# Mutating a minibinder against a Clostridium magnum PAS fold protein

The target was a PAS fold protein from Clostridium magnum, possibly a single domain of it.

Target sequence: MSLGNVCGIAMYSVPDYTLLKANQMYLEFLETPHNIPENALGRAVDEIVTGWVNSSAETLWNKIVGSGKSEHVKEFEFDKFSRGTTYWDITFTPLL

Starting minibinder: KKKKKKKKKKKKKKKNENELIITAPPRRGSGGGGGNRSFSERRRKYREEMPEFFKEAFEEFVERNKDTKSPEQLDKAKKKLRKIWKIAMNQ

The predicted pose of the binder on its target:
């Protein structure tokens, strides 16, 4: 049984990590008040993702960007959200 | 405040030279029996929005980069975006 290919999708600038575009599902991953476009678009990731600074997520993104290679990471743990620990299968694709 | 200072430092550090696409399926808990909406209904809505989302994403990407990137670079990025779109649409 397949859940289908429904994903949250976001585009960020590099190296500023400013959110350029996101679909509704991606925004729903974020915590209030950043889970609506008006409060997320044009803001840096450290303003819209709870607990970003010095997180393992920050380290991962810097590594991916530094390599310039697309990566798929399975079961990436993020424990800074108030809703508790979450696990993510994330694909990163540097466009240039 | 602190947000103002961080904003200024971020905007002054480096000019942007690349863009990063993040894709992630919904996390396990998001599909549970929540509220008055089913995962199937939300999935259908997200799929219906996907073609326009990618059309806009591509057009916006080209507009941001056309003056600083070669046609070859833009074409390569276009192919990556189309691949992501096919994965998002093809089940």
């Amino acid at each position: 049984m397949s859940l289908g290919n429904v994903c949250g999708i976001a585009m960020y600038s590099v190296p500023d990590y400013t959110l350029l575009k996101a679909n509704q599902m991606y925004l729903e991953f974020l915590e209030t008040p950043h889970n609506i476009p008006e409060n997320a678009l044009g803001r840096a990731v450290d303003e819209i993702v709870t607990g970003w600074v010095n997180s393992s997520a920050e380290t991962l993104w810097n590594k991916i960007v530094g390599s310039g290679k697309s990566e798929h990471v399975k079961e990436f743990e993020f424990d800074k959200f108030s809703r508790g620990t979450t696990y993510w299968d994330i694909t990163f694709t540097p466009l240039l | 405040k602190k947000k103002k200072k961080k904003k200024k430092k971020k905007k002054k550090k480096k000019k942007n030279e690349n863009e990063l696409i993040i894709t992630a399926p919904p996390r396990r808990g998001s599909g549970g029996g929540g509220g008055n909406r089913s995962f199937s209904e939300r999935r259908r809505k997200y799929r219906e929005e996907m073609p326009e989302f990618f059309k806009e994403a591509f057009e916006e990407f080209v507009e941001r980069n056309k003056d600083t990137k070669s046609p070859e670079q833009l074409d390569k990025a276009k192919k990556k975006l189309r691949k992501i779109w096919k994965i998002a649409m093809n089940q």

All structures and outcomes were computed rather than measured, with each effect drawn from a comparison of predicted interfaces.

## Round 1: Q73K

The predicted effect of Q73K on binding was neutral. Q73, in the binder's second helix, only grazed target L96, and lysine did the same. The added positive charge found no partner on the target, and the starting design remained the running best.

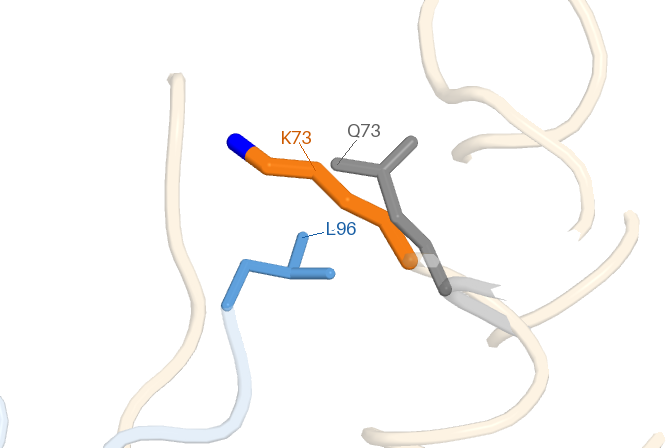
Q73K is shown beside target L96, with the old side chain in gray, the new one in orange and the target in blue. Dashes in these pictures mark polar contacts in a single prediction; some don't hold up in repeat predictions, and the text doesn't count them.

## Round 2: N18F

In this binder, N18F was predicted to reduce binding. N18, on the binder's strand, lay against target V14 and L96 and hydrogen bonded to the backbone of both. Phenylalanine kept the backbone pairing with V14 and reached target V65 and P94, but its ring could not replace the hydrogen bond to L96. Binder N16 also lost its hold on target D16. The extra hydrophobic contact apparently did not make up for disturbing this end of the strand, and the mutation was dropped.

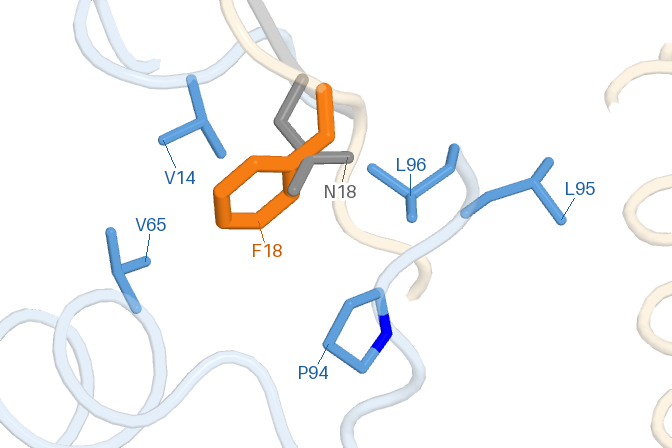
N18F is shown with target V14, V65, P94, L95 and L96.

## Round 3: N16H

Relative to the running best, N16H seemed in the model to leave complex formation unaffected. N16, in the loop before the binder's strand, touched target S13, V14 and D16 and hydrogen bonded to D16. Histidine kept only the S13 contact, while binder E17 picked up target P15. The bonds to D16 therefore looked dispensable, and were unlikely to explain round 2 by themselves. N16 stayed.

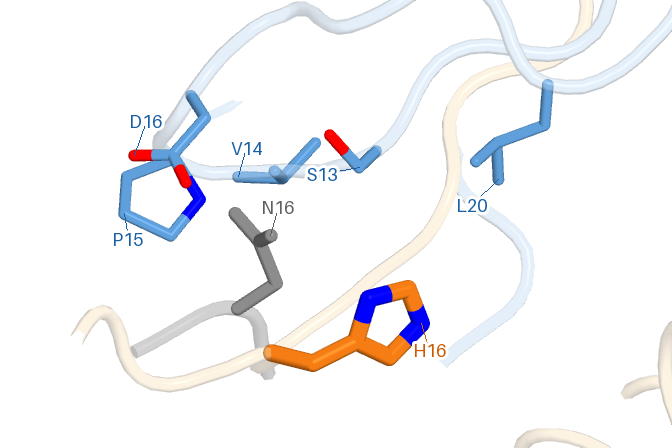
N16H is shown with target S13, V14, P15, D16 and L20.

## Round 4: E60L

For E60L, the predicted effect was neutral for binding. E60, in the binder's first helix, formed a salt bridge with target K21. Leucine instead rested against target L20 and K21, whose long side chain offers a nonpolar surface. This contact may have offset the lost charge pair, particularly as binder E56 still paired with K21. E60 was retained.

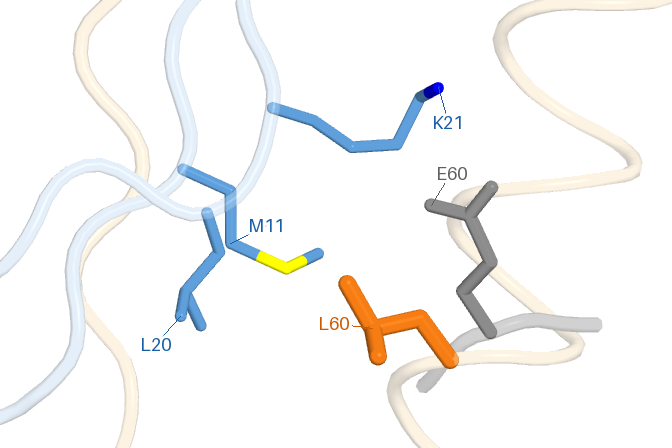
E60L is shown with target M11, L20 and K21.

## Round 5: F61I

According to the prediction, the F61I variant bound the target no differently from the running best. F61, in the binder's first helix, covered target L95 and L96. Isoleucine kept L95 and exchanged L96 for target M11. A branched aliphatic side chain thus seemed to suit this hydrophobic patch about as well as a ring did, and F61 stayed.

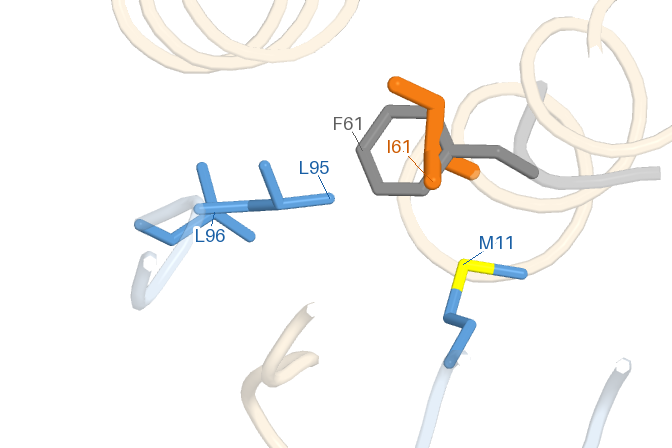
F61I is shown with target M11, L95 and L96.

## Round 6: F53E

Taken on its own, F53E appeared to disfavor binding in the prediction. From the binder's first helix, F53 spread across target I9, K21, A22 and N23. Glutamate touched only K21 and formed no salt bridge with it, while binder E56 lost the one it had. The likely cost was replacing a broad nonpolar face with a charge that left I9 and A22 less covered. F53 was retained.

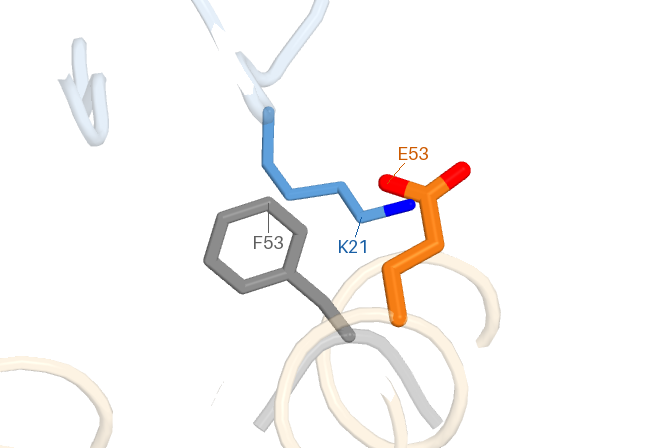
F53E is shown with target K21, the old binder having been laid onto the new pose.

## Round 7: N16F

The predicted effect of N16F on binding was neutral. Phenylalanine gave up the loop asparagine's contacts with target S13 and D16 and merely brushed V14. Farther away, binder Y46 traded its hydrogen bond to target E28 for bonds to the backbone of target N5 and C7. Together with round 3, this suggested that position 16 contributed little. The running best was unchanged.

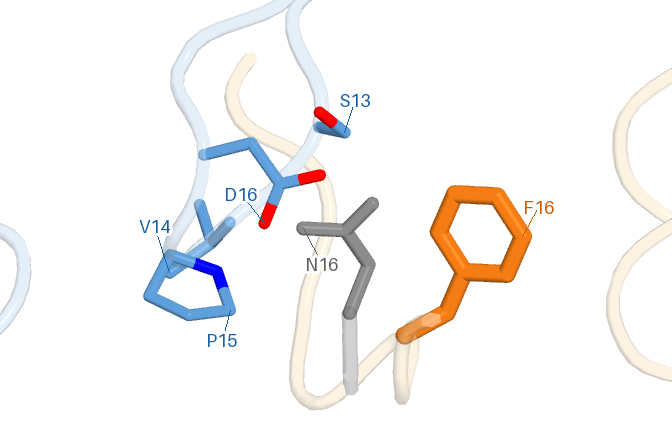
N16F is shown with target S13, V14, P15 and D16.

## Round 8: I21Y

In this binder, I21Y was predicted to reduce binding. I21, in the middle of the binder's strand, sat against target M11 and L95 and paired its backbone with target T93. Tyrosine preserved all of this, so the contacts did not explain the result. Possibly the larger, more polar ring fitted the site less well than isoleucine, whose branching also favors a strand. I21 stayed.

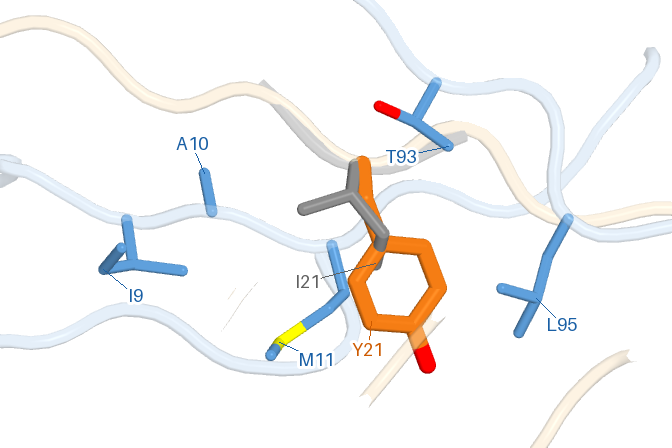
I21Y is shown with target I9, A10, M11, T93 and L95.

## Round 9: L20Y

Relative to the running best, L20Y seemed in the model to leave complex formation unaffected. Binder L20 paired its backbone with target Y12 and nestled against target W61, F92, T93 and P94. Tyrosine lost W61 but reached target V14, I64 and V65, and hydrogen bonded to the backbone of target I64 and K69. Neighboring side chains on a strand point in opposite directions, and this face apparently accommodated a ring more readily than the face at position 21. With no predicted gain, L20 was retained.

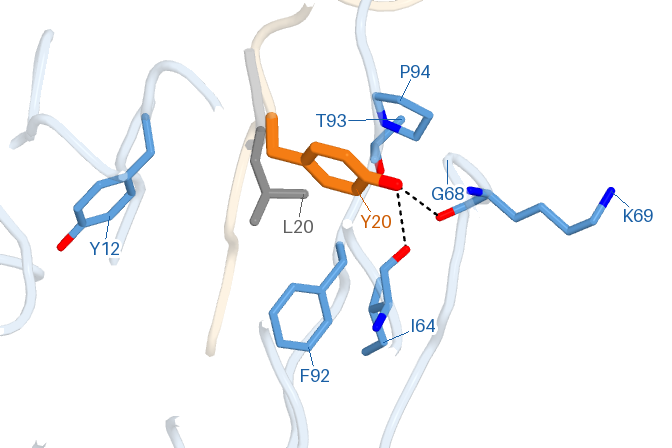
L20Y is shown with target Y12, I64, G68, K69, F92, T93 and P94.

## Round 10: R43F

For R43F, the predicted effect was neutral for binding. R43, in the binder's first helix, hydrogen bonded to the backbone of target L3, in the loop at the target's N-terminus. Phenylalanine leaned on target M25 instead. The polar and nonpolar contacts seemed to be of similar worth, and R43 stayed.

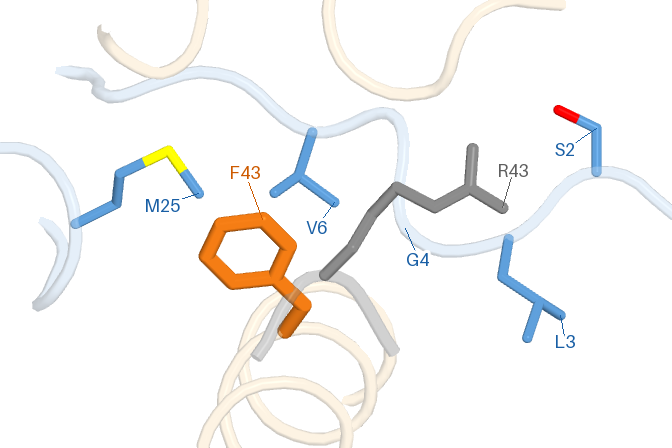
R43F is shown with target S2, L3, G4, V6 and M25.

## Round 11: Q73N

According to the prediction, the Q73N variant bound the target no differently from the running best. The shorter amide, like glutamine, only skimmed target L96. Binder N18 and F61 lost their respective hydrogen bond and contact with L96, at no evident cost. The loss of that hydrogen bond alone was therefore also an unlikely explanation for round 2. Q73 was retained.

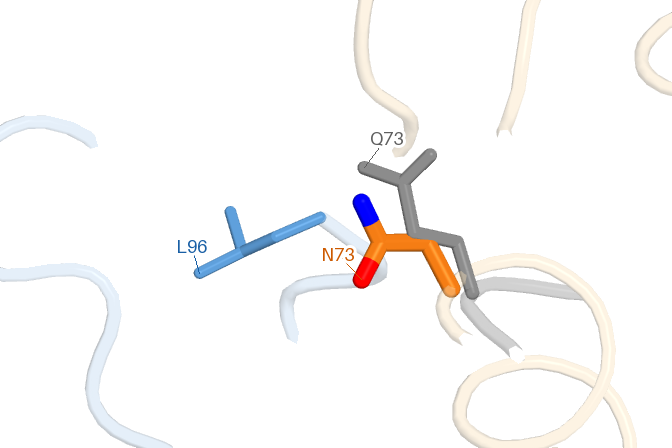
Q73N is shown beside target L96.

## Round 12: K80T

Taken on its own, K80T appeared binding-neutral in the prediction. K80, in the binder's second helix, lay along target T93 and L95 and hydrogen bonded to the backbone of target P94. The shorter threonine kept only L95, while binder R47 gained contacts with target G4 and N5. The lysine's reach seemed unnecessary, or its loss was offset, and the starting design remained the running best.

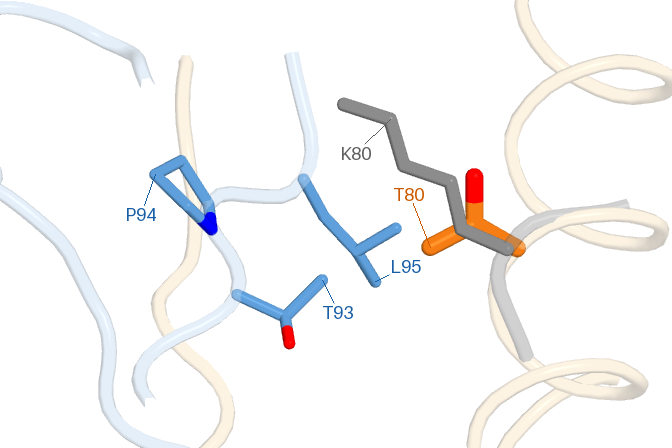
K80T is shown with target T93, P94 and L95.

## Round 13: P25R

The predicted effect of P25R on binding was positive. P25, at the end of the binder's strand, rested against target D89. Arginine formed a backbone-to-backbone hydrogen bond with D89, extending the strand pairing. Nearby, binder T23 gained a hydrogen bond to target T91, and binder P26 settled against target F29 and W88.

Proline has no backbone NH to donate, so the gain plausibly came from restoring that group. No salt bridge formed between R25 and D89, and no other replacement was tried, so a need for arginine itself was not established. P25R was carried forward as the new running best.

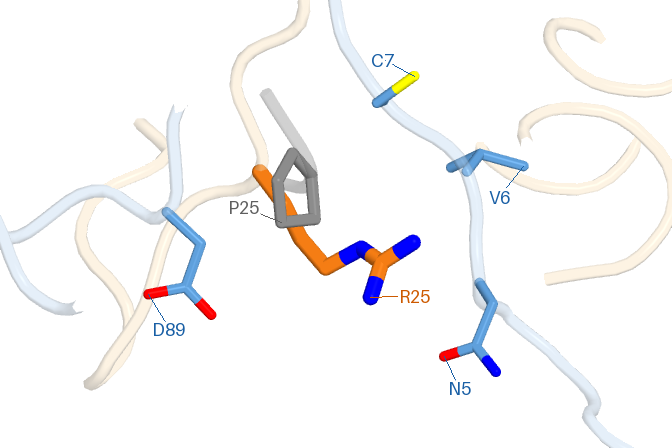
P25R is shown with target N5, V6, C7 and D89.

## Round 14: Q73M

In this binder, which now carried R25, Q73M was predicted not to alter binding. Methionine made fuller contact with target L96 than glutamine had, as suits a nonpolar side chain beside a leucine, while binder N16 lost its hydrogen bonds to target D16. Lysine, asparagine and methionine had all proved neutral here, suggesting a peripheral position. Q73 stayed.

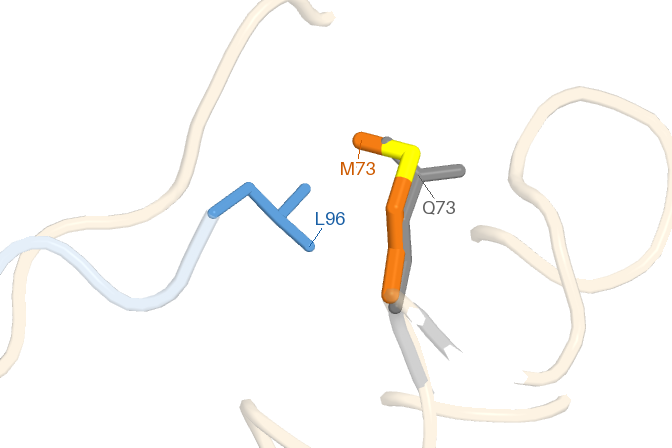
Q73M is shown beside target L96.

## Round 15: A24P

Relative to the running best, A24P seemed in the model to favor complex formation with the target. A24, on the binder's strand, had only a backbone hydrogen bond with target G8. Proline kept it, presumably through its carbonyl, and fitted its ring against target G8, Y26, F29 and W88. Binder R25 gained a hydrogen bond to the backbone of target N5, and binder F39 reached target S2 and L3, although some contacts were lost, including a salt bridge between binder R27 and target E75.

The gain probably came from filling an aromatic pocket, perhaps helped by a stiffer backbone. Proline thus seemed to suit position 24, where it added contact without breaking the pairing, but not position 25, where it had apparently blocked a hydrogen bond. A24P joined P25R in the running best.

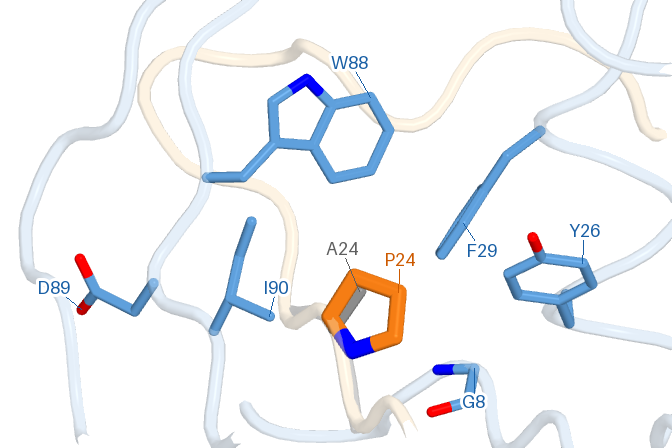
A24P is shown with target G8, Y26, F29, W88, D89 and I90.

## Round 16: Y46S

For Y46S, the predicted effect was unfavorable for binding. Y46, in the binder's first helix, lay against target V6, C7 and M25. Serine only grazed target V6, N23 and M25, and binder R25 and F39 lost contacts with the target's N-terminal loop. The large ring probably both filled this space and helped hold that loop against the binder. Y46 was retained.

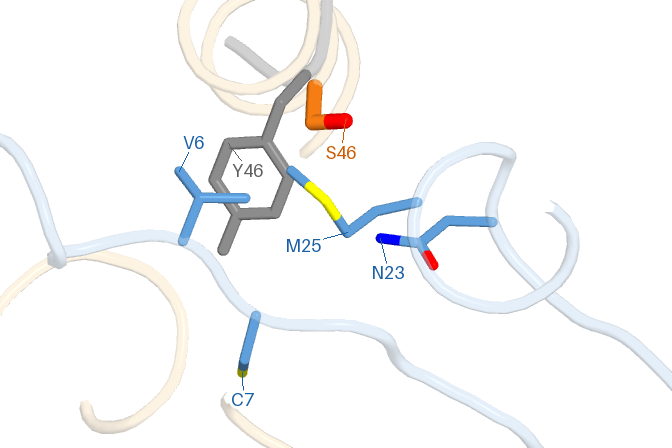
Y46S is shown with target V6, C7, N23 and M25.

## Round 17: K1G

According to the prediction, the K1G variant bound the target no differently from the running best. Neither lysine nor glycine at the binder's N-terminus made a lasting contact with the target, consistent with a position outside the interface. K1 stayed.

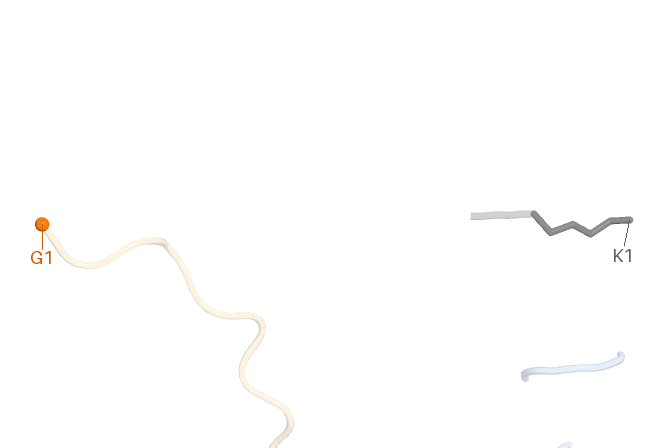
K1G is shown with the old binder laid onto the new pose and no target residue near enough to draw.

## The resulting design

The best design overall carried A24P + P25R. It was predicted to bind better than the starting design, and its interface was modelled with confidence.

Final minibinder: KKKKKKKKKKKKKKKNENELIITPRPRRGSGGGGGNRSFSERRRKYREEMPEFFKEAFEEFVERNKDTKSPEQLDKAKKKLRKIWKIAMNQ

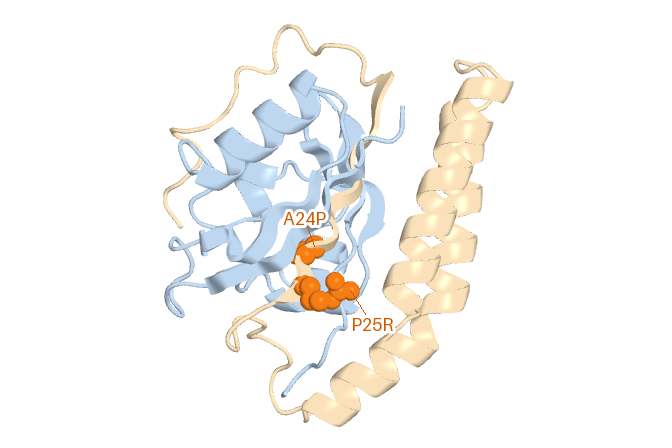
The whole final complex is shown with the target in pale blue, the binder in pale orange and the A24P + P25R side chains as orange spheres.

## What this target wants from a binder

The predictions favored a binder strand, spanning positions 17 to 25, whose backbone paired with the target's G8 to V14 segment on one side and its D89 to L95 segment on the other. Both improvements came at the end of this strand: proline at 24, against target Y26, F29 and W88, and a residue with a free backbone NH at 25, here arginine, opposite target D89. Mid-strand, the predictions favored isoleucine at 21, against target M11 and L95, and accepted leucine or tyrosine at 20, beside target F92 and P94.

In the binder's first helix, they favored large aromatic side chains at 46, over target V6, C7 and M25, and at 53, over target I9 and A22. Either phenylalanine or isoleucine served at 61, against target L95. Binder positions 1, 16, 43, 60, 73 and 80 tolerated the replacements tried, and several individual polar contacts proved expendable. The choices to avoid, as predicted, were phenylalanine at 18, tyrosine at 21, proline at 25, and trading the rings at 46 and 53 for a small or an acidic side chain, respectively.